The target is the rhodanese domain of tRNA 2-selenouridine synthase from Pseudomonas savastanoi pv. phaseolicola.

Target sequence: FLNDVPMMDARAPVEFSKGAFPGVINLPLMNDIERQKVGTCYKQHGQDAAIQLGHQLVCGQVKDERVNAWVEFAKANPDGYLYCFRGGLRSQTVQRWLKDAGVDYPRIIGGYKAMRTFLLDTLH

Starting minibinder sequence: MSMREIAKNLLLNMSKDFDAAMARYKKMDPFDVEGLKKEAGAILQKYLKKLAKVASGKDAERAAFLLAMLHFAFVMEAVDIHEKREAARKANQ

Backbone model:
């Protein structure tokens, strides 16, 4: 009676393991070590520095491998979504890199109220 | 009433209970995030019990999944509010 809503969760594995939506797959932008380094950089030097460090940590073959995994998910699930709870800088990056690879893929932005709207709209 | 309508009504009513709880807890100083999580869990159980009275099988599982998704998003919001208030308090020390 409901359509499947495939989602990939772009959060780090440790965040995912602490709690995730049921049935969502974790395809992280950053592993736990990278997320910790970027988070520390954000607190010490601000958002711009943290973004730059993130691009330095996730580049080259590492980036290519992660982008390929996202492309495979998106192709298998053309009506699915990207998710990253807190306003989605990580999901925004994932979306941009997917677009660079030729894949337009939507994301769910926001927290509780956004999820409420999404779920109610799915049932409409 | 269809399962789609039943699920929608349960989500709407659970959301109202969540909103009321959040309004009460936001007035607290300090913000009692653990109490709110406990109340949110009780609210989820209330609506899972209501669902069990009107649905079974795959339809009940799918509706329970939607209730669980909304509950998880609410708990994440509560944690986010707590973390922001903790950061603001430390910045004012």

All structures and changes in binding described here are computed predictions, not measurements.

The first step applies L70K and D80A to helix 3 of the binder, and the pair is predicted to be deleterious. In the starting design, L70 rests against target Y112, R116 and L119, while D80 forms a salt bridge with target R86. The variant cannot be placed on the target with confidence. Burying a lysine and removing a charge pair could each be responsible. The starting design remains the incumbent, the best design so far and the parent of the next variant.

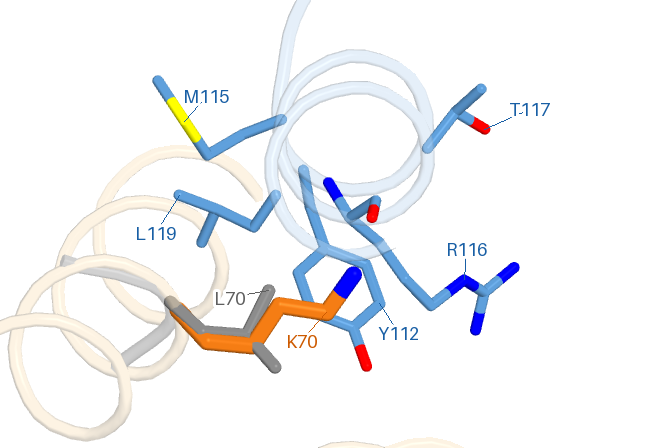
L70K, laid onto the earlier design's pose near target Y112, R116 and L119, with the old side chain gray, the new one orange and target residues blue. Throughout, dashed lines are the polar contacts of just the one model drawn; a bond that most other predictions lack is treated as absent in the text.

R62W, also in helix 3, is predicted to be deleterious. The arginine lies against target F1 and L2, and with tryptophan there is no reliable model of the complex. A rigid ring may fit this end of the target less well than a long, flexible chain.

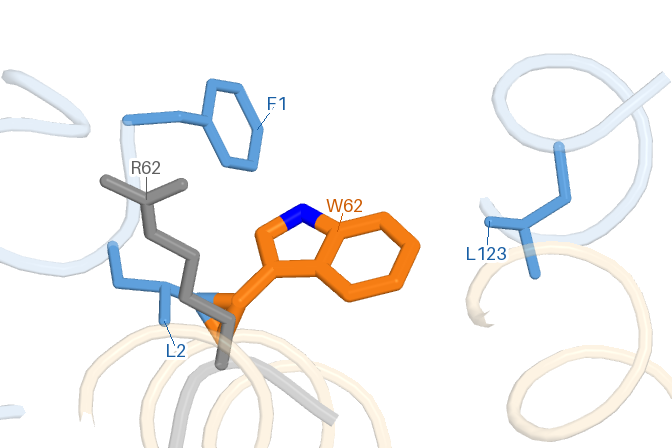
R62W beside target F1, L2 and L123.

Next come F72L and M76F in helix 3, with a deleterious predicted effect. Binder F72 covers the target loop at G19, A20 and F21, and binder M76 meets target F85. Shifting the aromatic bulk one turn along the helix leaves the binding mode uncertain, and neither mutation can be blamed alone.

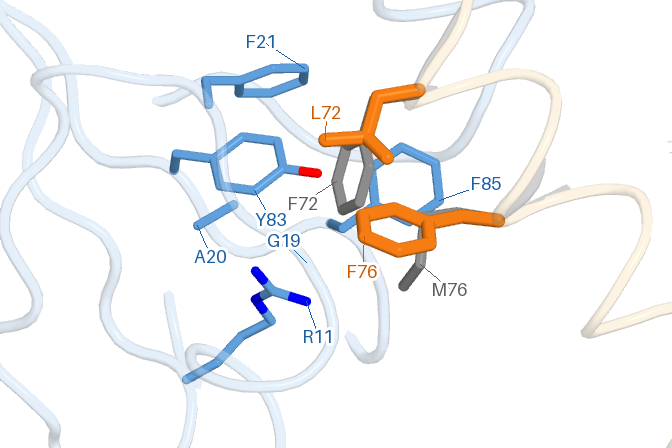
F72L and M76F near target G19, A20, F21 and F85.

The helix 3 combination R62K, L66V and E77K is predicted to be deleterious. In the incumbent, R62 touches target F1 and L2, L66 touches target L2 and L123, and E77 touches target Y112. The variant has no dependable placement, perhaps because it shortens two packing side chains while reversing a charge.

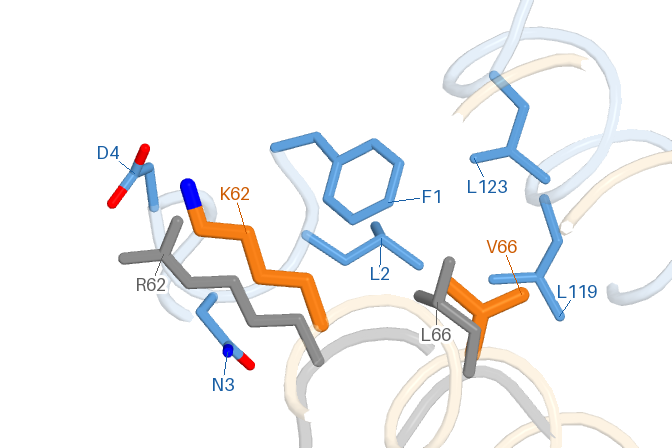
L66V and R62K near target F1, L2 and L123.

On its own, D80Y is predicted to be neutral. Tyrosine gives up the salt bridge to target R86 but still leans against that residue, and binder A7 loses contact with target F1. The charge pair therefore seems dispensable, at least when a ring takes its place. The incumbent is kept.

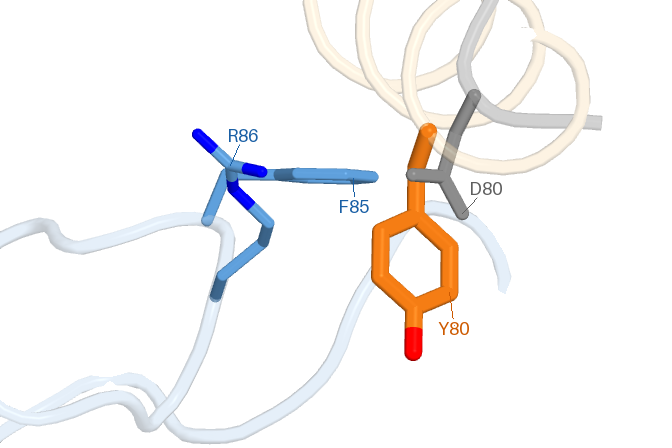
D80Y beside target F85 and R86.

In helix 1, L11R is predicted to be deleterious. The leucine sits against L119 and L120 on a target helix, whereas the arginine variant yields no trustworthy complex. This nonpolar patch probably offers little compensation for stripping water from a charged group.

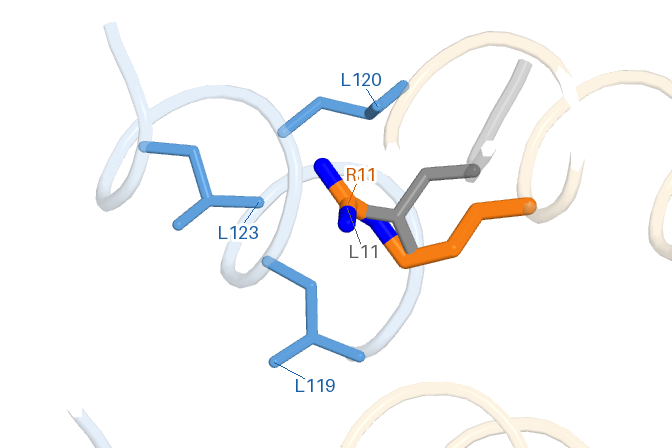
L11R facing target L119, L120 and L123.

Together, F72E and E77D are predicted to be beneficial. Binder E72 keeps contact with target A20 and F21 but lets go of G19. The shorter D77 still touches target Y112, and adds a hydrogen bond to its backbone and a salt bridge with target R86. Nearby, binder M69 reaches target P22, and binder M76 reaches target R11 and A20. The new polar bonds are a plausible source of the gain, although the mutations are not tested separately. Both enter the incumbent.

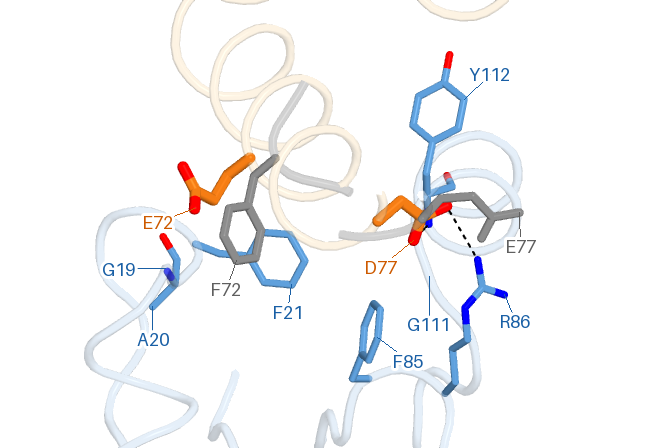
F72E and E77D with target A20, F21, R86 and Y112.

A step combining L11M, R62V and L66V is predicted to be deleterious. Methionine preserves the contacts with target L119 and L120, but neither valine reaches target L2, and the hydrogen bond from binder R62 to the L2 backbone disappears. Binder M3 and R4 also release target F1. Despite some new packing elsewhere, the likely cost is a looser hold on the target's N-terminal loop.

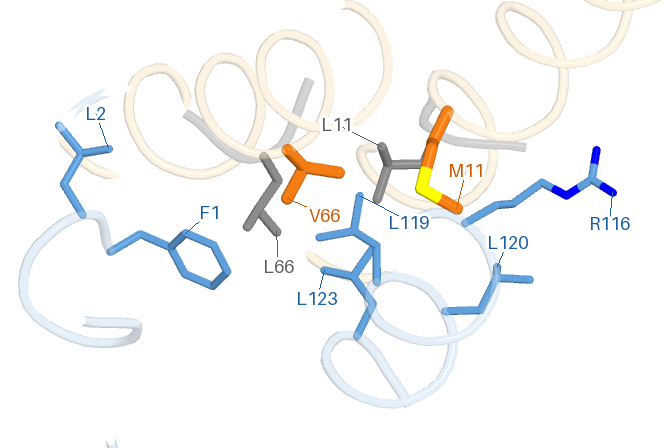
L11M and L66V near target L2, L119, L120 and L123.

For R4Y in helix 1 paired with R62A, the predicted effect is deleterious. Binder R4 donates hydrogen bonds to the backbone of target F1 and T122; tyrosine replaces these with packing against F1 and L123. Alanine at binder position 62 touches only target F1 and loses the bond to L2. Both mutations remove backbone hydrogen bonds, which nonpolar contact apparently does not make up for.

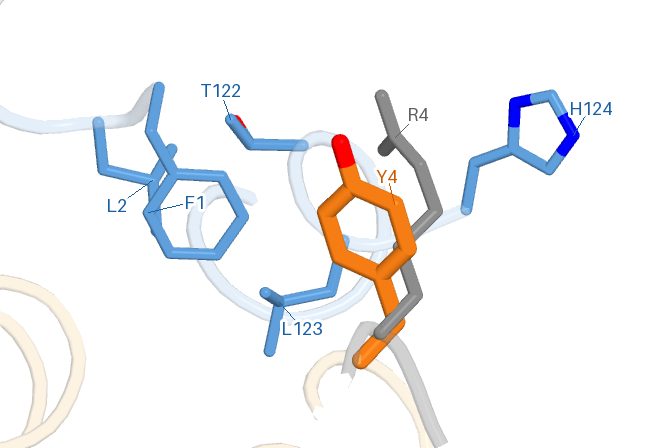
R4Y beside target F1, T122 and L123.

K8Y in helix 1, with F65I and E72Q in helix 3, is predicted to be beneficial. Where the lysine only grazes target L120, L123 and H124, tyrosine lies against all three. Glutamine restores contact with target G19 while keeping A20 and F21, and isoleucine largely withdraws from target P22. Broader coverage of the target helix and loop may outweigh that withdrawal and scattered losses elsewhere. All three mutations are carried forward.

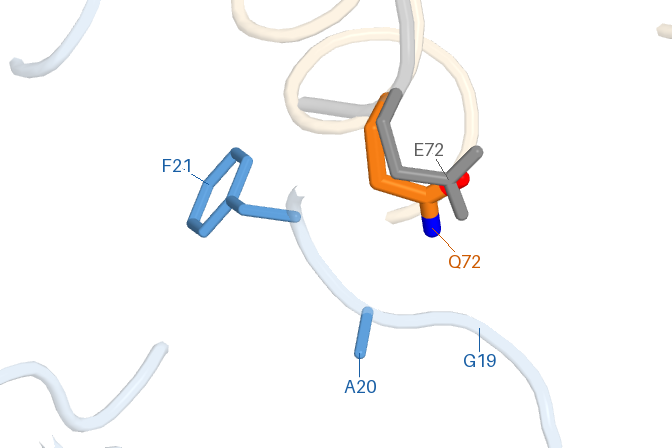
E72Q against target G19, A20 and F21.

The single reversion Q72E is predicted to be deleterious. Glutamate retains target A20 and F21 but again loses G19. Because the two side chains are nearly the same size, the comparison suggests that this loop prefers a neutral amide to a negative charge. It also supports a share for Q72 in the preceding gain, and Q72 stays.

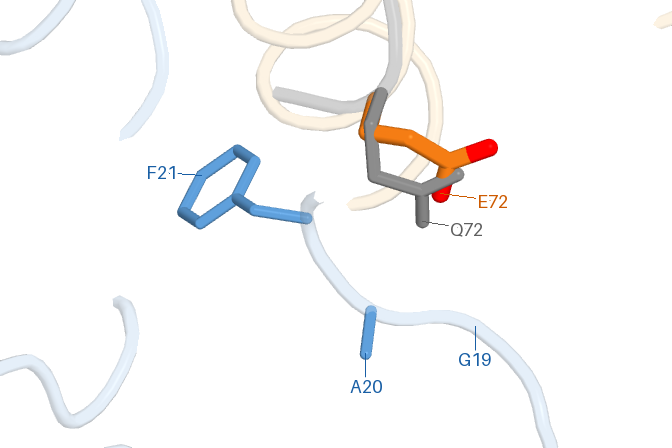
Q72E against target G19, A20 and F21.

Introducing D59P, R62F and D80H into helix 3 is predicted to be deleterious. Binder D59 only brushes target F1 and L2, and proline makes no lasting contact. Phenylalanine touches target D4 but abandons L2 and its backbone hydrogen bond. Histidine lies against target F85 and R86 without the salt bridge, although binder D77 picks one up. Since D80Y is predicted to be tolerated, suspicion falls more on the other two mutations.

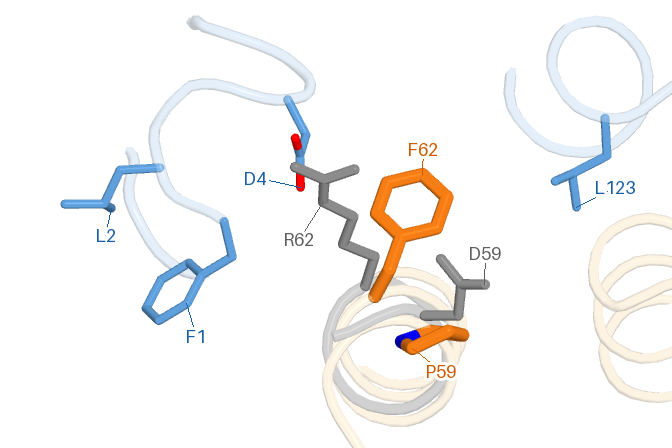
R62F and D59P near target F1, L2 and D4.

Y8K, M69I and D80E are predicted to be deleterious as a set. Lysine keeps target L123 and forms a hydrogen bond to H124, but uncovers L120. In helix 3, isoleucine holds target F21, M115 and L119 while losing P22. Glutamate reproduces the aspartate's contacts with target F85 and R86, so reduced packing at binder positions 8 and 69 is the likelier explanation.

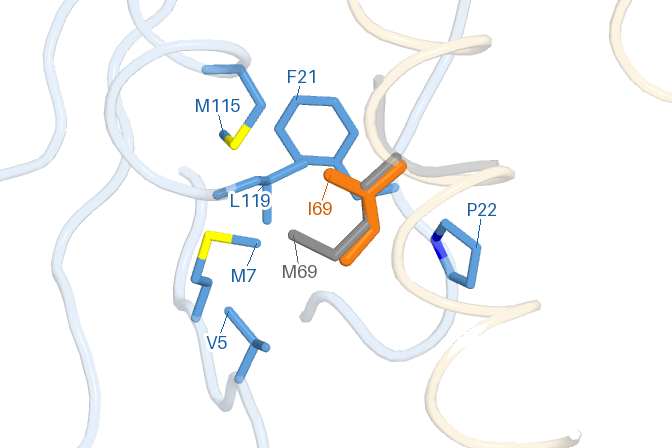
M69I among target F21, P22, M115 and L119.

The single mutation L66R in helix 3 is predicted to be beneficial. Leucine touches target L2 and L123; arginine lies along L119 and L123 and donates a hydrogen bond to the backbone of target N3. Binder M3 now meets target L2, and binder D59 bonds to the L2 backbone. Arginine seems to suit this site because its stem can cover leucines while its tip finds a polar partner, something the valine tried earlier cannot do. R66 joins the incumbent.

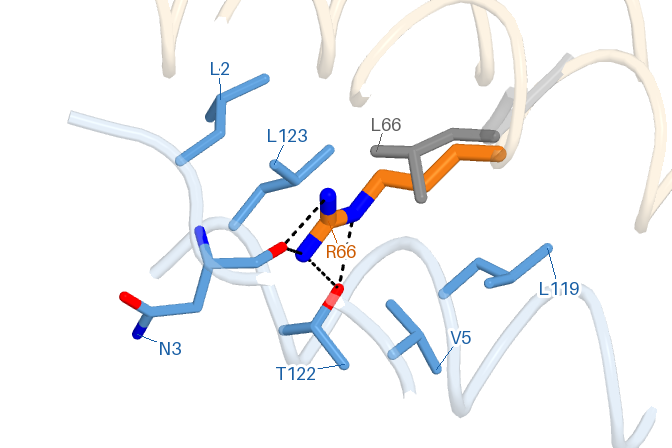
L66R with target L2, N3, L119 and L123.

R62N is predicted to be deleterious. In this incumbent, R62 contacts target L2 and N3, bonds to the L2 backbone and forms a salt bridge with target D4. Asparagine merely touches D4. Binder R66 takes over the salt bridge, but binder M3, R4 and D59 lose interactions with the same loop. Arginine's reach and hydrogen bonding probably help hold this region together.

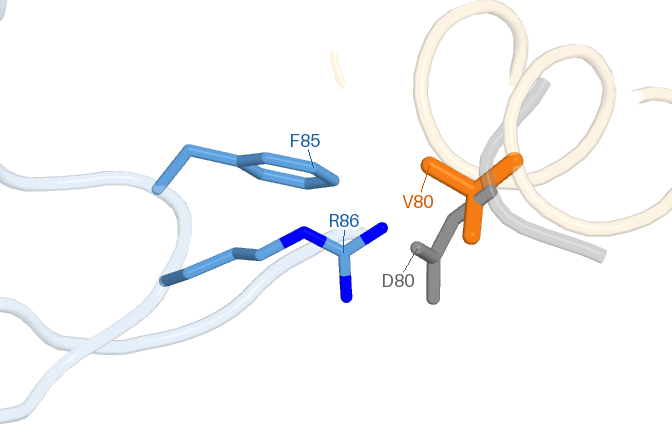
A68I's companion mutation D80V beside target F85 and R86.

The paired helix 3 mutations A68I and D80V are likewise compared with the R66 incumbent, and are predicted to be deleterious. Isoleucine touches target P22 just as alanine does, while valine keeps target F85 but cannot form the salt bridge with R86. Binder Q72 loses target A20 and binder M76 loses target F21, so the extra bulk may push the helix off that loop.

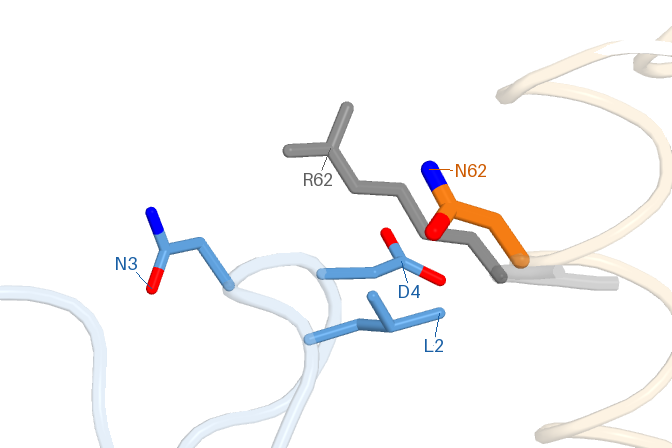
R62N beside target L2, N3 and D4.

With D59L and Q72G, the predicted effect is strongly deleterious. Leucine forfeits the hydrogen bond to the backbone of target L2 and finds no stable partner. Glycine leaves target G19 and scarcely reaches A20 and F21, and it may also destabilize helix 3. Binder R4 loses both its backbone bonds. Weakening two separate parts of the interface could account for the size of the effect.

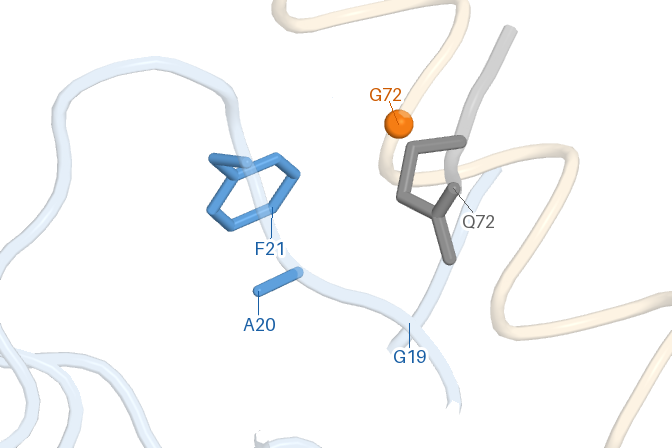
Q72G against target G19, A20 and F21.

In helix 1, L11F with L12V is predicted to be deleterious. Phenylalanine keeps target L119 and L120 and adds R116, but valine almost loses L120. Binder M3 releases target L2, and binder R4 loses its bonds to target F1 and T122. Although other contacts appear, the redistributed bulk may shift the helix away from these anchors.

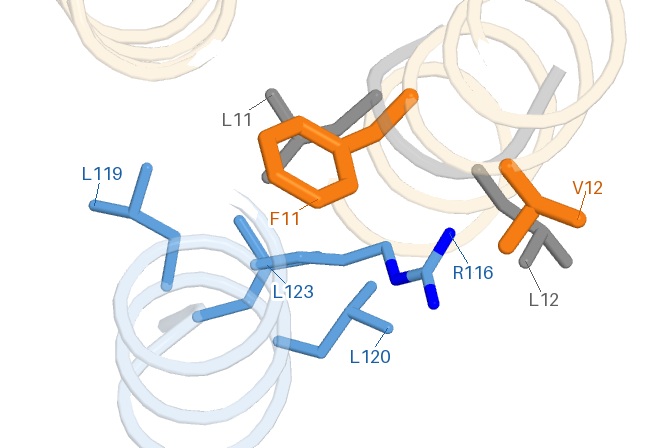
L11F and L12V facing target R116, L119 and L120.

The best design overall carries K8Y, F65I, L66R, F72Q and E77D, which together are predicted to be strongly beneficial relative to the start.

Final sequence: MSMREIAYNLLLNMSKDFDAAMARYKKMDPFDVEGLKKEAGAILQKYLKKLAKVASGKDAERAAIRLAMLHQAFVMDAVDIHEKREAARKANQ

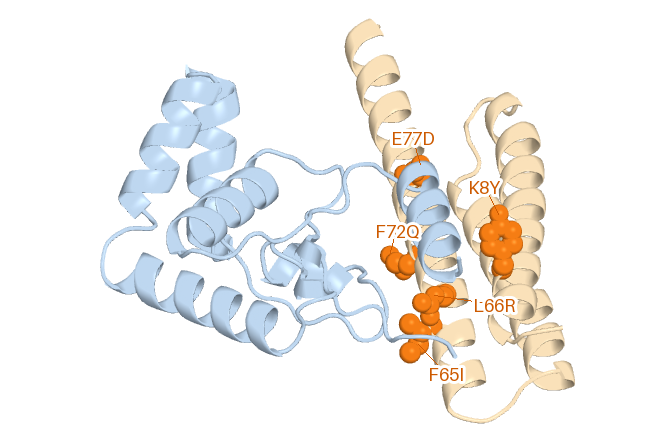
The final complex, with the target pale blue, the binder pale orange and side chains that differ from the start as orange spheres.

The predictions favor a binder that covers the target helix from Y112 to L123 with nonpolar and aromatic side chains: Y8, L11, L12 and L70, with F18, A73 and F74 around target Y112. Against the target loop from G19 to P22, they favor a small A68, a flexible M69 and an uncharged Q72. Polar anchors flank this core. Binder R4, R62 and R66 bond to the backbone of the target's N-terminal loop, while binder D19, D77 and D80 engage target R116, Y112 and R86, with position 80 also accepting tyrosine.

The clearest things to avoid are replacing R62, placing arginine at position 11 and exchanging Q72 for glutamate. The combined mutations also argue, less directly, against lysine at 70, glycine at 72 and short, branched side chains where a longer one is needed to reach the target.